# Point mutations in a nanobody against an SRPBCC family protein

The starting design was a 122-residue nanobody, modelled against a helix and neighbouring strands of an SRPBCC family protein from Pseudomonadota.

Target sequence: MIQRSCRIPVPLADCFALYTRLKADEYIHSDALIAPITHIEMIQGKSFNEVGDVQRITFKGGAVIDEEVLAFVPNRQFVYRGTGFSQPLLSWLDHAKGSFEFEKDGDGTLVTWRYLFYLTPGLGIGPKRLVFKAVVVDLIWNRMMTKTLVNLTQIITLRALQAGKK

Starting nanobody: EVQLLESGGGEVQPGGSLRLSCAASGFTFGNYFMSWYRQAPGKQREWVSTISWGGRTAYAESVKGRFTISRDNAKNTLYLQMSSLRAEDTAVYYCAKLPFGRDGYDDGGPSWGQGTLVTVKP

Modelled complex:
């Protein structure tokens, strides 16, 4: 499990509403280590905000991940499951669970982003698990999550200012 | 102490261009949201544009496509490039440091500069 948090200077309900209007390609960090998202399409449902909705994310280079909504609790929590990982070390994943949690923090919002990683059964050999932790979790996901939360803070704050809500 | 000093205002004909500058000191400039506001005679101060610490921008609808906000963090300077100026753009323009920092925020209001006058001739 890995988690990262940020404080967004926007009231909780407004912060959650602004977050739910974003698509992942607007805020997910990309660089030389982390391929950018090229497009997102709905496979099931309309807007990725109801339990059972599924979106497909395509990355530069053609890799694909499917994400399914597991929980959507207004002003509090959003949980999803990723599957279909096809990139080299990511092909060791059976699935991953991500969650965003929102709580009041003074006049603003504390946002906490968590990931849990579930390796494919039969890959429980210690060396592969250690390589996955060091490269995927501690390097790639840690960098992606940290920089993405900085992006998310800027985007939500700017949209709140533009809408007159801050 | 936060200090913001605007410059570059002046008189211009309709359709003309001006570039405003704001020299900043007394804080870590690159860590904060920066804004331009303006106040026309007899009116309340209105928001013009904001730039985040990461360079993301937003504009009031009345200035979209005509004004460009930018920052040079190495020079601690905020800019507003104004083009296609109109009579209704006549105002005192204010540089502002918003209380929204990369490392945190508070409930305080903006810090303001002295302002620079822009006059677009009728």
């Amino acid at each position: 499990m890995i988690q990262r948090s940020c404080r967004i200077p926007v009231p909780l309900a407004d912060c959650f509403a602004l977050y739910t209007r974003l698509k992942a390609d607007e805020y997910i960090h990309s660089d030389a280590l982390i391929a950018p998202i090229t497009h997102i399409e709905m496979i099931q449902g309309k807007s990725f905000n109801e339990v059972g909705d599924v979106q497909r994310i395509t990355f530069k280079g053609g890799a694909v991940i499917d994400e399914e909504v597991l929980a959507f609790v207004p002003n509090r929590q959003f949980v999803y499951r990723g599957t279909g990982f096809s990139q080299p070390l990511l092909s060791w994943l059976d699935h991953a669970k991500g969650s965003f949690e929102f709580e009041k923090d003074g006049d603003g919002t504390l946002v906490t982003w968590r990931y849990l990683f579930y390796l494919t059964p039969g890959l429980g050999i210690g060396p592969k698990r250690l390589v996955f932790k060091a490269v995927v979790v501690d390097l790639i996901w840690n960098r992606m999550m940290t920089k993405t939360l900085v992006n998310l803070t800027q985007i939500i704050t700017l949209r709140a200012l533009q809408a007159g809500k801050k | 102490e936060v200090q913001l000093l605007e410059s570059g205002g002046g008189e211009v004909q309709p359709g003309g261009s001006l570039r405003l500058s704001c020299a900043a000191s007394g804080f870590t400039f690159g860590n904060y949201f920066m804004s331009w506001y303006r106040q026309a005679p007899g009116k309340q101060r209105e928001w013009v544009s904001t730039i985040s610490w990461g360079g993301r921008t937003a504009y009031a609808e009345s200035v979209k496509g005509r004004f460009t906000i930018s920052r040079d963090n190495a020079k601690n300077t905020l800019y507003l490039q104004m083009s296609s100026l109109r009579a209704e753009d006549t105002a005192v323009y204010y540089c502002a440091k918003l209380p929204f920092g990369r490392d945190g925020y508070d409930d305080g209001g903006p810090s303001w500069g002295q302002g620079t006058l822009v006059t677009v001739k009728p």

All structures and binding outcomes described here were computed predictions, not measurements. Residues are numbered sequentially along each chain, without an antibody numbering scheme.

The target helix, from Val150 to Gln162, was covered by the binder's Phe33 in CDR1, Trp47 in the framework, and Thr50, Ser52, Trp53, Gly54, Arg56 and Ala58 in CDR2. In CDR3, Phe100 bridged this helix and target Pro9, while Tyr105 reached the strands. Each subsequent design added a mutation to the incumbent, the best design so far, and was compared with it.

## Design 1: T50M

T50M yielded a binder predicted to grip the target far less firmly than the incumbent, and was not kept. Thr50 in CDR2 had rested against target Leu158 and Leu161, whereas the mutant could not be placed with confidence. Methionine is chemically compatible with leucines, so its greater length was the likelier problem.

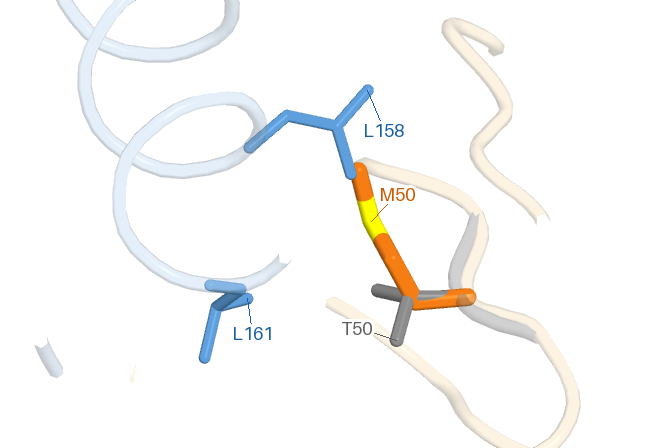
T50M overlaid on the incumbent's pose, with the old side chain gray, the new one orange, and target Leu158 and Leu161 blue. Throughout, dashed lines are the polar contacts of just the one model drawn; the text goes by what most predictions agree on, which may be fewer bonds.

## Design 2: A58Q

A58Q was flagged for a large predicted loss of affinity and was dropped. The methyl group of Ala58 in CDR2 had touched target Leu158, and no reliable pose emerged with glutamine. A longer, polar side chain probably suited this close hydrophobic contact poorly.

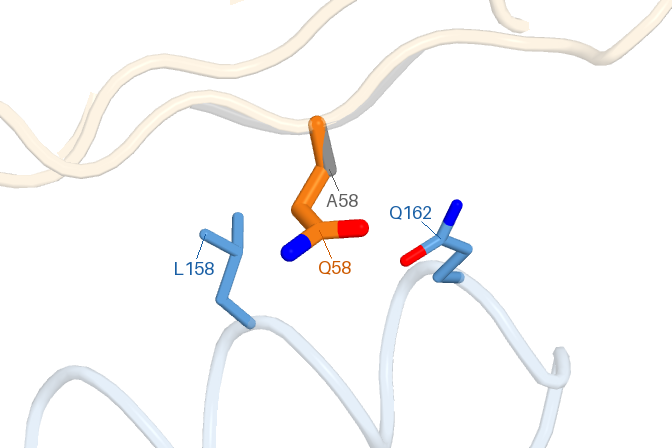
A58Q overlaid on the incumbent's pose, with target Leu158 and Gln162.

## Design 3: S52Y

According to the structural model, S52Y sharply decreased binding, and the incumbent stood. Ser52 in CDR2 had lain against target Gln154 and hydrogen-bonded to it. The mutant's placement was uncertain. Tyrosine also carries a hydroxyl, but at the end of a bulky ring, where it was unlikely to reproduce serine's short-range bond.

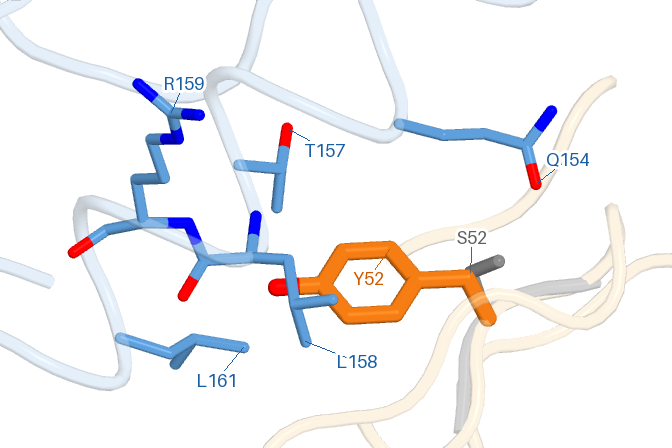
S52Y overlaid on the incumbent's pose, with target Gln154, Thr157, Leu158 and Leu161.

## Design 4: Y105I

Y105I gave a binder expected to hold the target much less firmly, and was discarded. In CDR3, Tyr105 had lain across target Arg7, Ile8 and Pro9 and hydrogen-bonded to the backbone of target Asp105. The mutant had no dependable binding mode. Isoleucine offers neither a flat ring nor a hydroxyl, and either absence could have mattered.

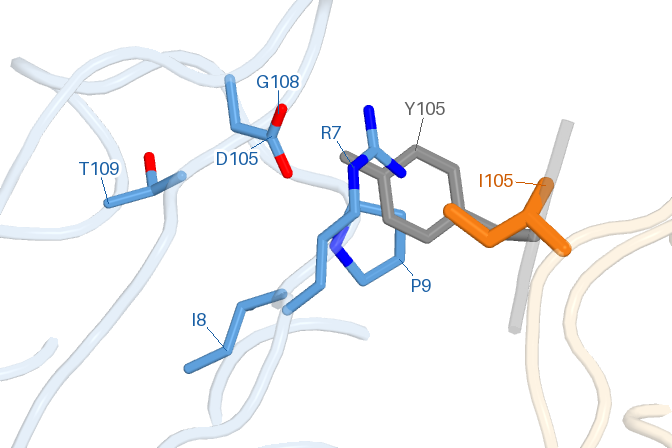
Y105I beside target Arg7, Ile8, Pro9 and Asp105.

## Design 5: F33V

The prediction for F33V signalled a large affinity loss, so phenylalanine stayed. From CDR1, Phe33 had covered target Gln154, Thr157, Leu158 and Leu161. With valine, the model did not settle on a complex. The smaller side chain, although hydrophobic, probably could not span successive helical turns as the ring had.

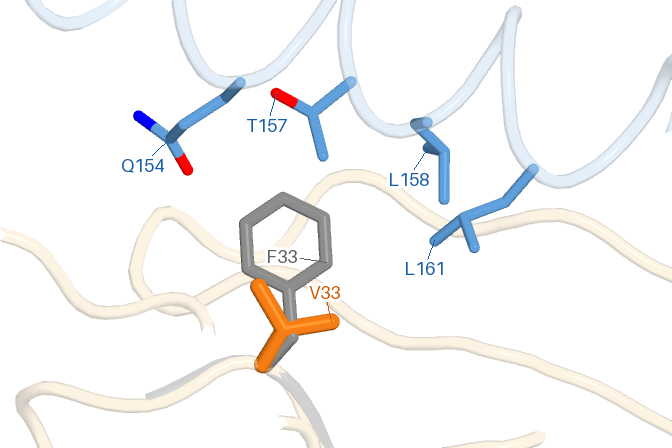
F33V overlaid on the incumbent's pose, with target Gln154, Thr157, Leu158 and Leu161.

## Design 6: R56L

In the model, R56L left binding about the same, and it was not adopted. Arg56 in CDR2 had contacted target Ile155 and Leu158. Leu56 kept Ile155 and exchanged Leu158 for Gln154, while binder Ala58 gained a contact with target Gln162. This suggested that arginine had contributed mainly through its aliphatic stem, for which leucine could substitute.

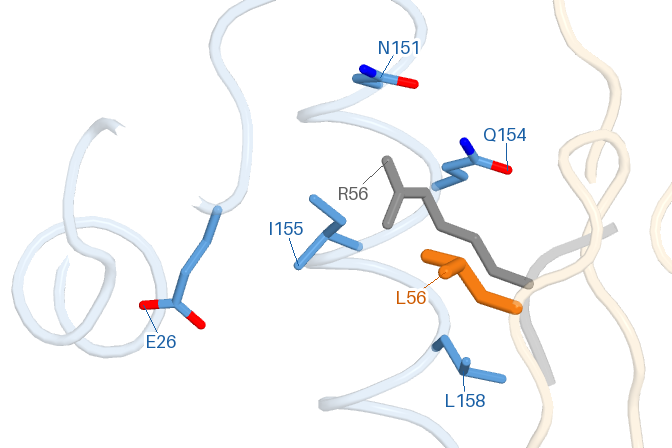
R56L beside target Asn151, Gln154, Ile155 and Leu158.

## Design 7: S52I

S52I produced a binder with a far weaker predicted grip and was set aside. Binder Ser52 had hydrogen-bonded to target Gln154, which an isoleucine side chain cannot do, and the mutant lacked a convincing pose. As with tyrosine, added bulk and the loss of a well-placed hydroxyl were plausible causes.

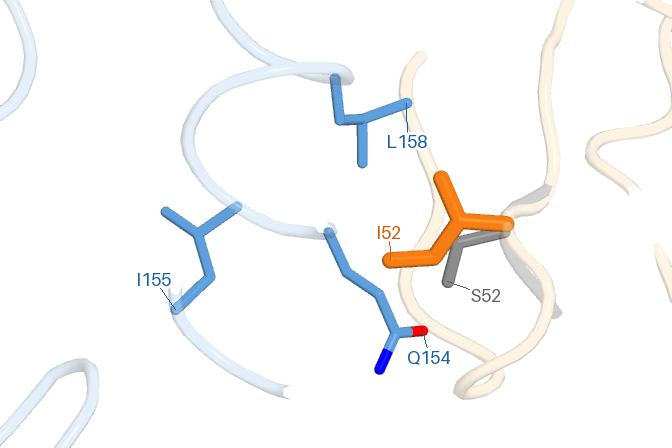
S52I overlaid on the incumbent's pose, with target Gln154, Ile155 and Leu158.

## Design 8: Y105F

Y105F was flagged for a predicted affinity loss and was not retained. It preserved the binder ring that had met target Arg7, Ile8 and Pro9, but removed the hydroxyl available to the backbone of target Asp105. The resulting pose was unreliable. Because the residues differ only by that group, the hydrogen bond appeared to help anchor CDR3.

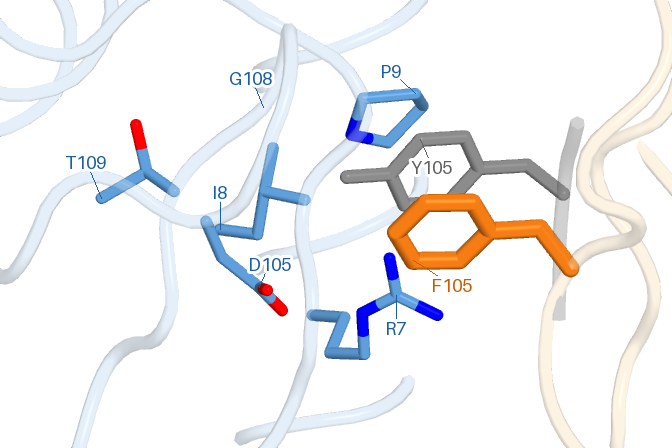
Y105F beside target Arg7, Ile8, Pro9 and Asp105.

## Design 9: D107M

The model indicated that D107M greatly decreased binding, leaving the incumbent in place. Binder Asp107 in CDR3 had made no consistent contact with the target, and the mutant could not be positioned reliably, so contacts did not explain the loss. The aspartate may have supported the shape of the loop carrying binder Tyr105.

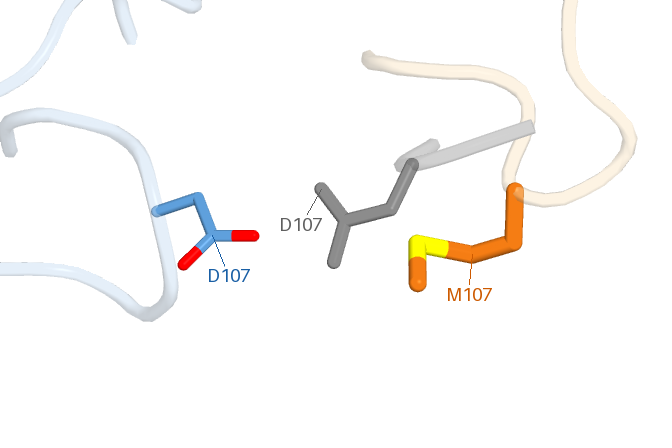
Binder mutation D107M overlaid on the incumbent's pose, with the target's own Asp107.

## Design 10: D107I

D107I yielded a binder predicted to grip less firmly than the incumbent, and was rejected. Again there was no steady contact to lose and no trustworthy pose to inspect. Methionine and isoleucine both replaced a small charged side chain with a hydrophobic one, which suggested an indirect role for aspartate's charge or conformational preferences in CDR3.

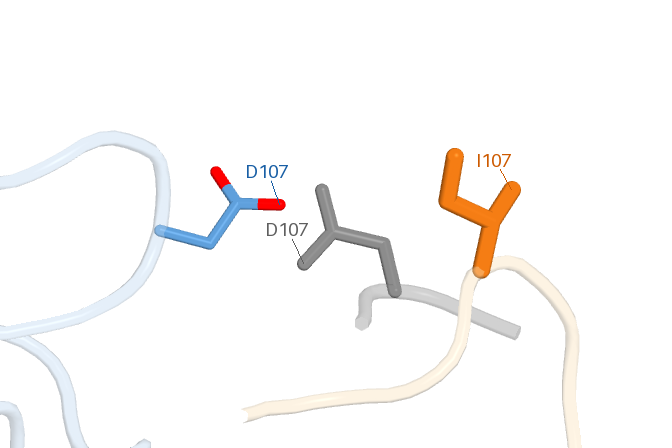
Binder mutation D107I overlaid on the incumbent's pose, with the target's own Asp107.

## Design 11: G55K

G55K was flagged for a predicted affinity gain, and this design became the incumbent. Gly55 in CDR2 had only grazed target Gln154, and Lys55 did the same, so its direct contacts did not account for the gain. The added positive charge or a less flexible turn may have contributed.

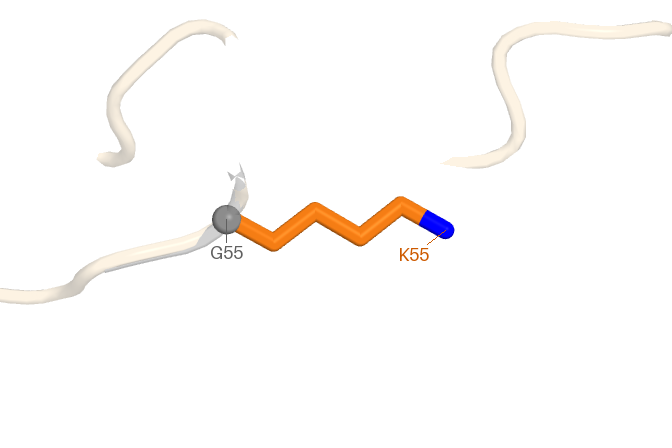
G55K, with no target residue near enough to be drawn.

## Design 12: G54D

According to the model, adding G54D to the G55K incumbent strongly decreased binding, so Gly54 was kept. The backbone of this CDR2 glycine had hydrogen-bonded to target Gln154, whereas the mutant had no well-defined placement. A charged side chain may have crowded the helix or distorted the turn that presented the bond.

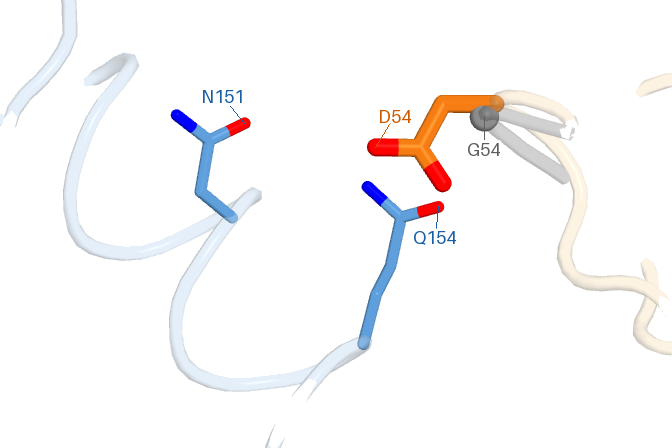
G54D overlaid on the incumbent's pose, with target Asn151 and Gln154.

## Design 13: Y105F

Y105F, now combined with G55K, gave a binder expected to grip far less firmly than the incumbent, and was dropped. In this background, binder Tyr105 had hydrogen-bonded to the backbones of target Asp105 and Gly108 while still covering Arg7, Ile8 and Pro9. Phenylalanine gave no credible pose. The additional bond to Gly108 may explain why removing the hydroxyl cost more here than in design 8.

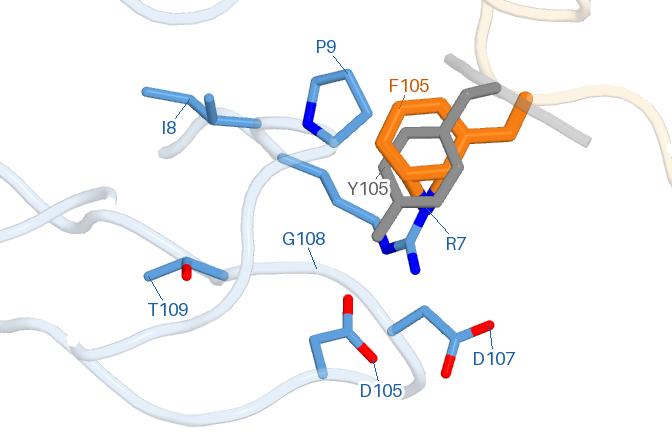
Y105F in the G55K background, beside target Arg7, Ile8, Pro9, Asp105 and Gly108.

## Design 14: S52M

The prediction for S52M pointed to a large affinity loss, and the incumbent was unchanged. Binder Ser52 had still been hydrogen-bonded to target Gln154, and methionine left the binding mode unresolved. Aromatic, branched and flexible replacements had all fared poorly, consistent with a tight site suited to a small polar residue.

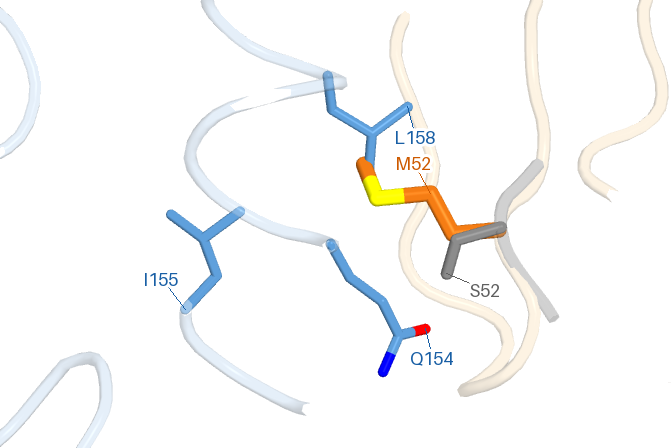
S52M overlaid on the incumbent's pose, with target Gln154, Ile155 and Leu158.

## Design 15: W53F

In the structural model, W53F greatly increased binding, and it joined G55K in a new incumbent. Trp53 in CDR2 had contacted target Val150, Thr153 and Gln154, and Phe53 kept all but Thr153. Elsewhere, binder Arg56 gained a contact with target Gln154, while binder Tyr105 added a hydrogen bond to target Asp105 and packing against Gly108. The smaller ring may have preserved the useful hydrophobic contact while letting the rest of the nanobody seat more closely.

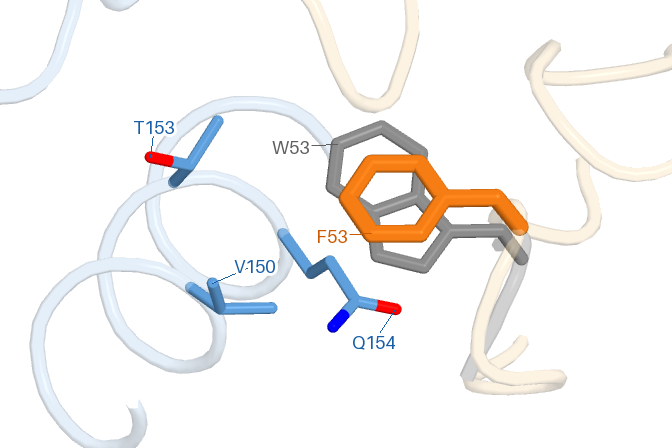
W53F beside target Val150, Thr153 and Gln154.

## Design 16: T50F

T50F yielded a binder with a much weaker predicted hold than the incumbent, and was not carried forward. Binder Thr50 had remained against target Leu158 and Leu161, but the mutant could not be confidently placed. Phenylalanine, like methionine, is hydrophobic and larger than threonine, which supported the inference that space here was limited.

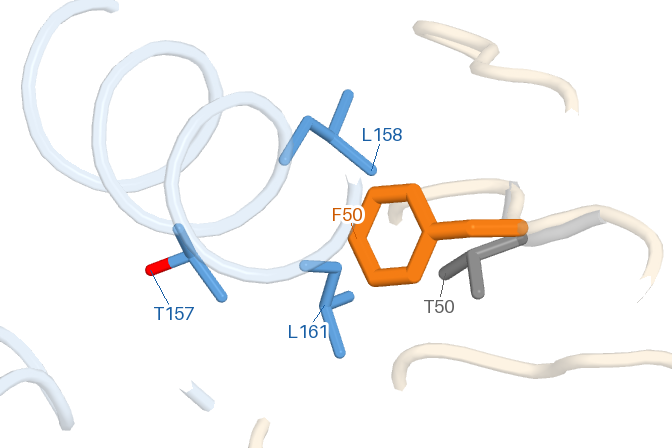
T50F overlaid on the incumbent's pose, with target Thr157, Leu158 and Leu161.

## Final design

The best design carried G55K and W53F and was predicted to bind far better than the starting nanobody.

Final sequence: EVQLLESGGGEVQPGGSLRLSCAASGFTFGNYFMSWYRQAPGKQREWVSTISFGKRTAYAESVKGRFTISRDNAKNTLYLQMSSLRAEDTAVYYCAKLPFGRDGYDDGGPSWGQGTLVTVKP

Its interface was modelled with confidence and still spanned the helix and strands. Binder Ser52 and Gly54 retained their hydrogen bonds to target Gln154. Bonds absent at the start included one from binder Arg56 to target Asn151 and one from the backbone of binder Tyr59 to target Gln162.

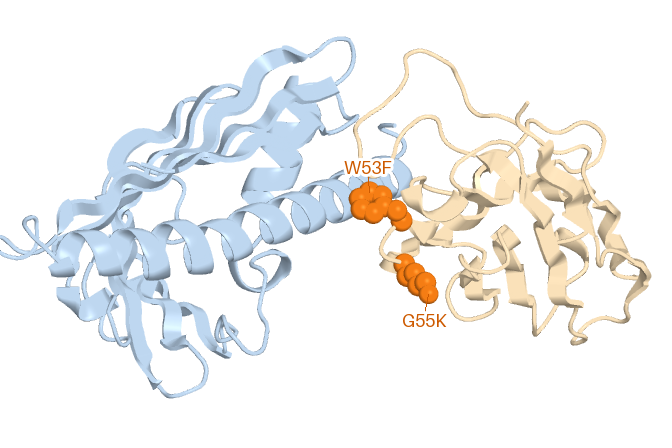
The final complex, with the target pale blue, the binder pale orange, and the side chains introduced by G55K and W53F as orange spheres.

## What this target wants from a binder

Along the target helix, the predictions favored aromatic rings alongside small, closely fitting residues. Phenylalanine was preferred to valine at binder position 33 and to tryptophan at 53. Binder Thr50 and Ala58 suited the surface around target Leu158, while binder Ser52 and Gly54 supplied hydrogen bonds to target Gln154. Binder position 56 accepted arginine or leucine, and lysine was preferred to glycine at 55 for reasons that remained unclear.

At the strands, the predictions favored tyrosine at binder position 105, with its ring over target Arg7 to Pro9 and its hydroxyl available to target Asp105. Binder Trp47 and Phe100 also belonged to the interface, but alternatives to them were not tested.

The predictions argued against enlarging binder positions 50, 52, 54 or 58, shrinking Phe33, or removing the hydroxyl of Tyr105. They also disfavored hydrophobic replacements for binder Asp107, even though that residue made no steady contact with the target.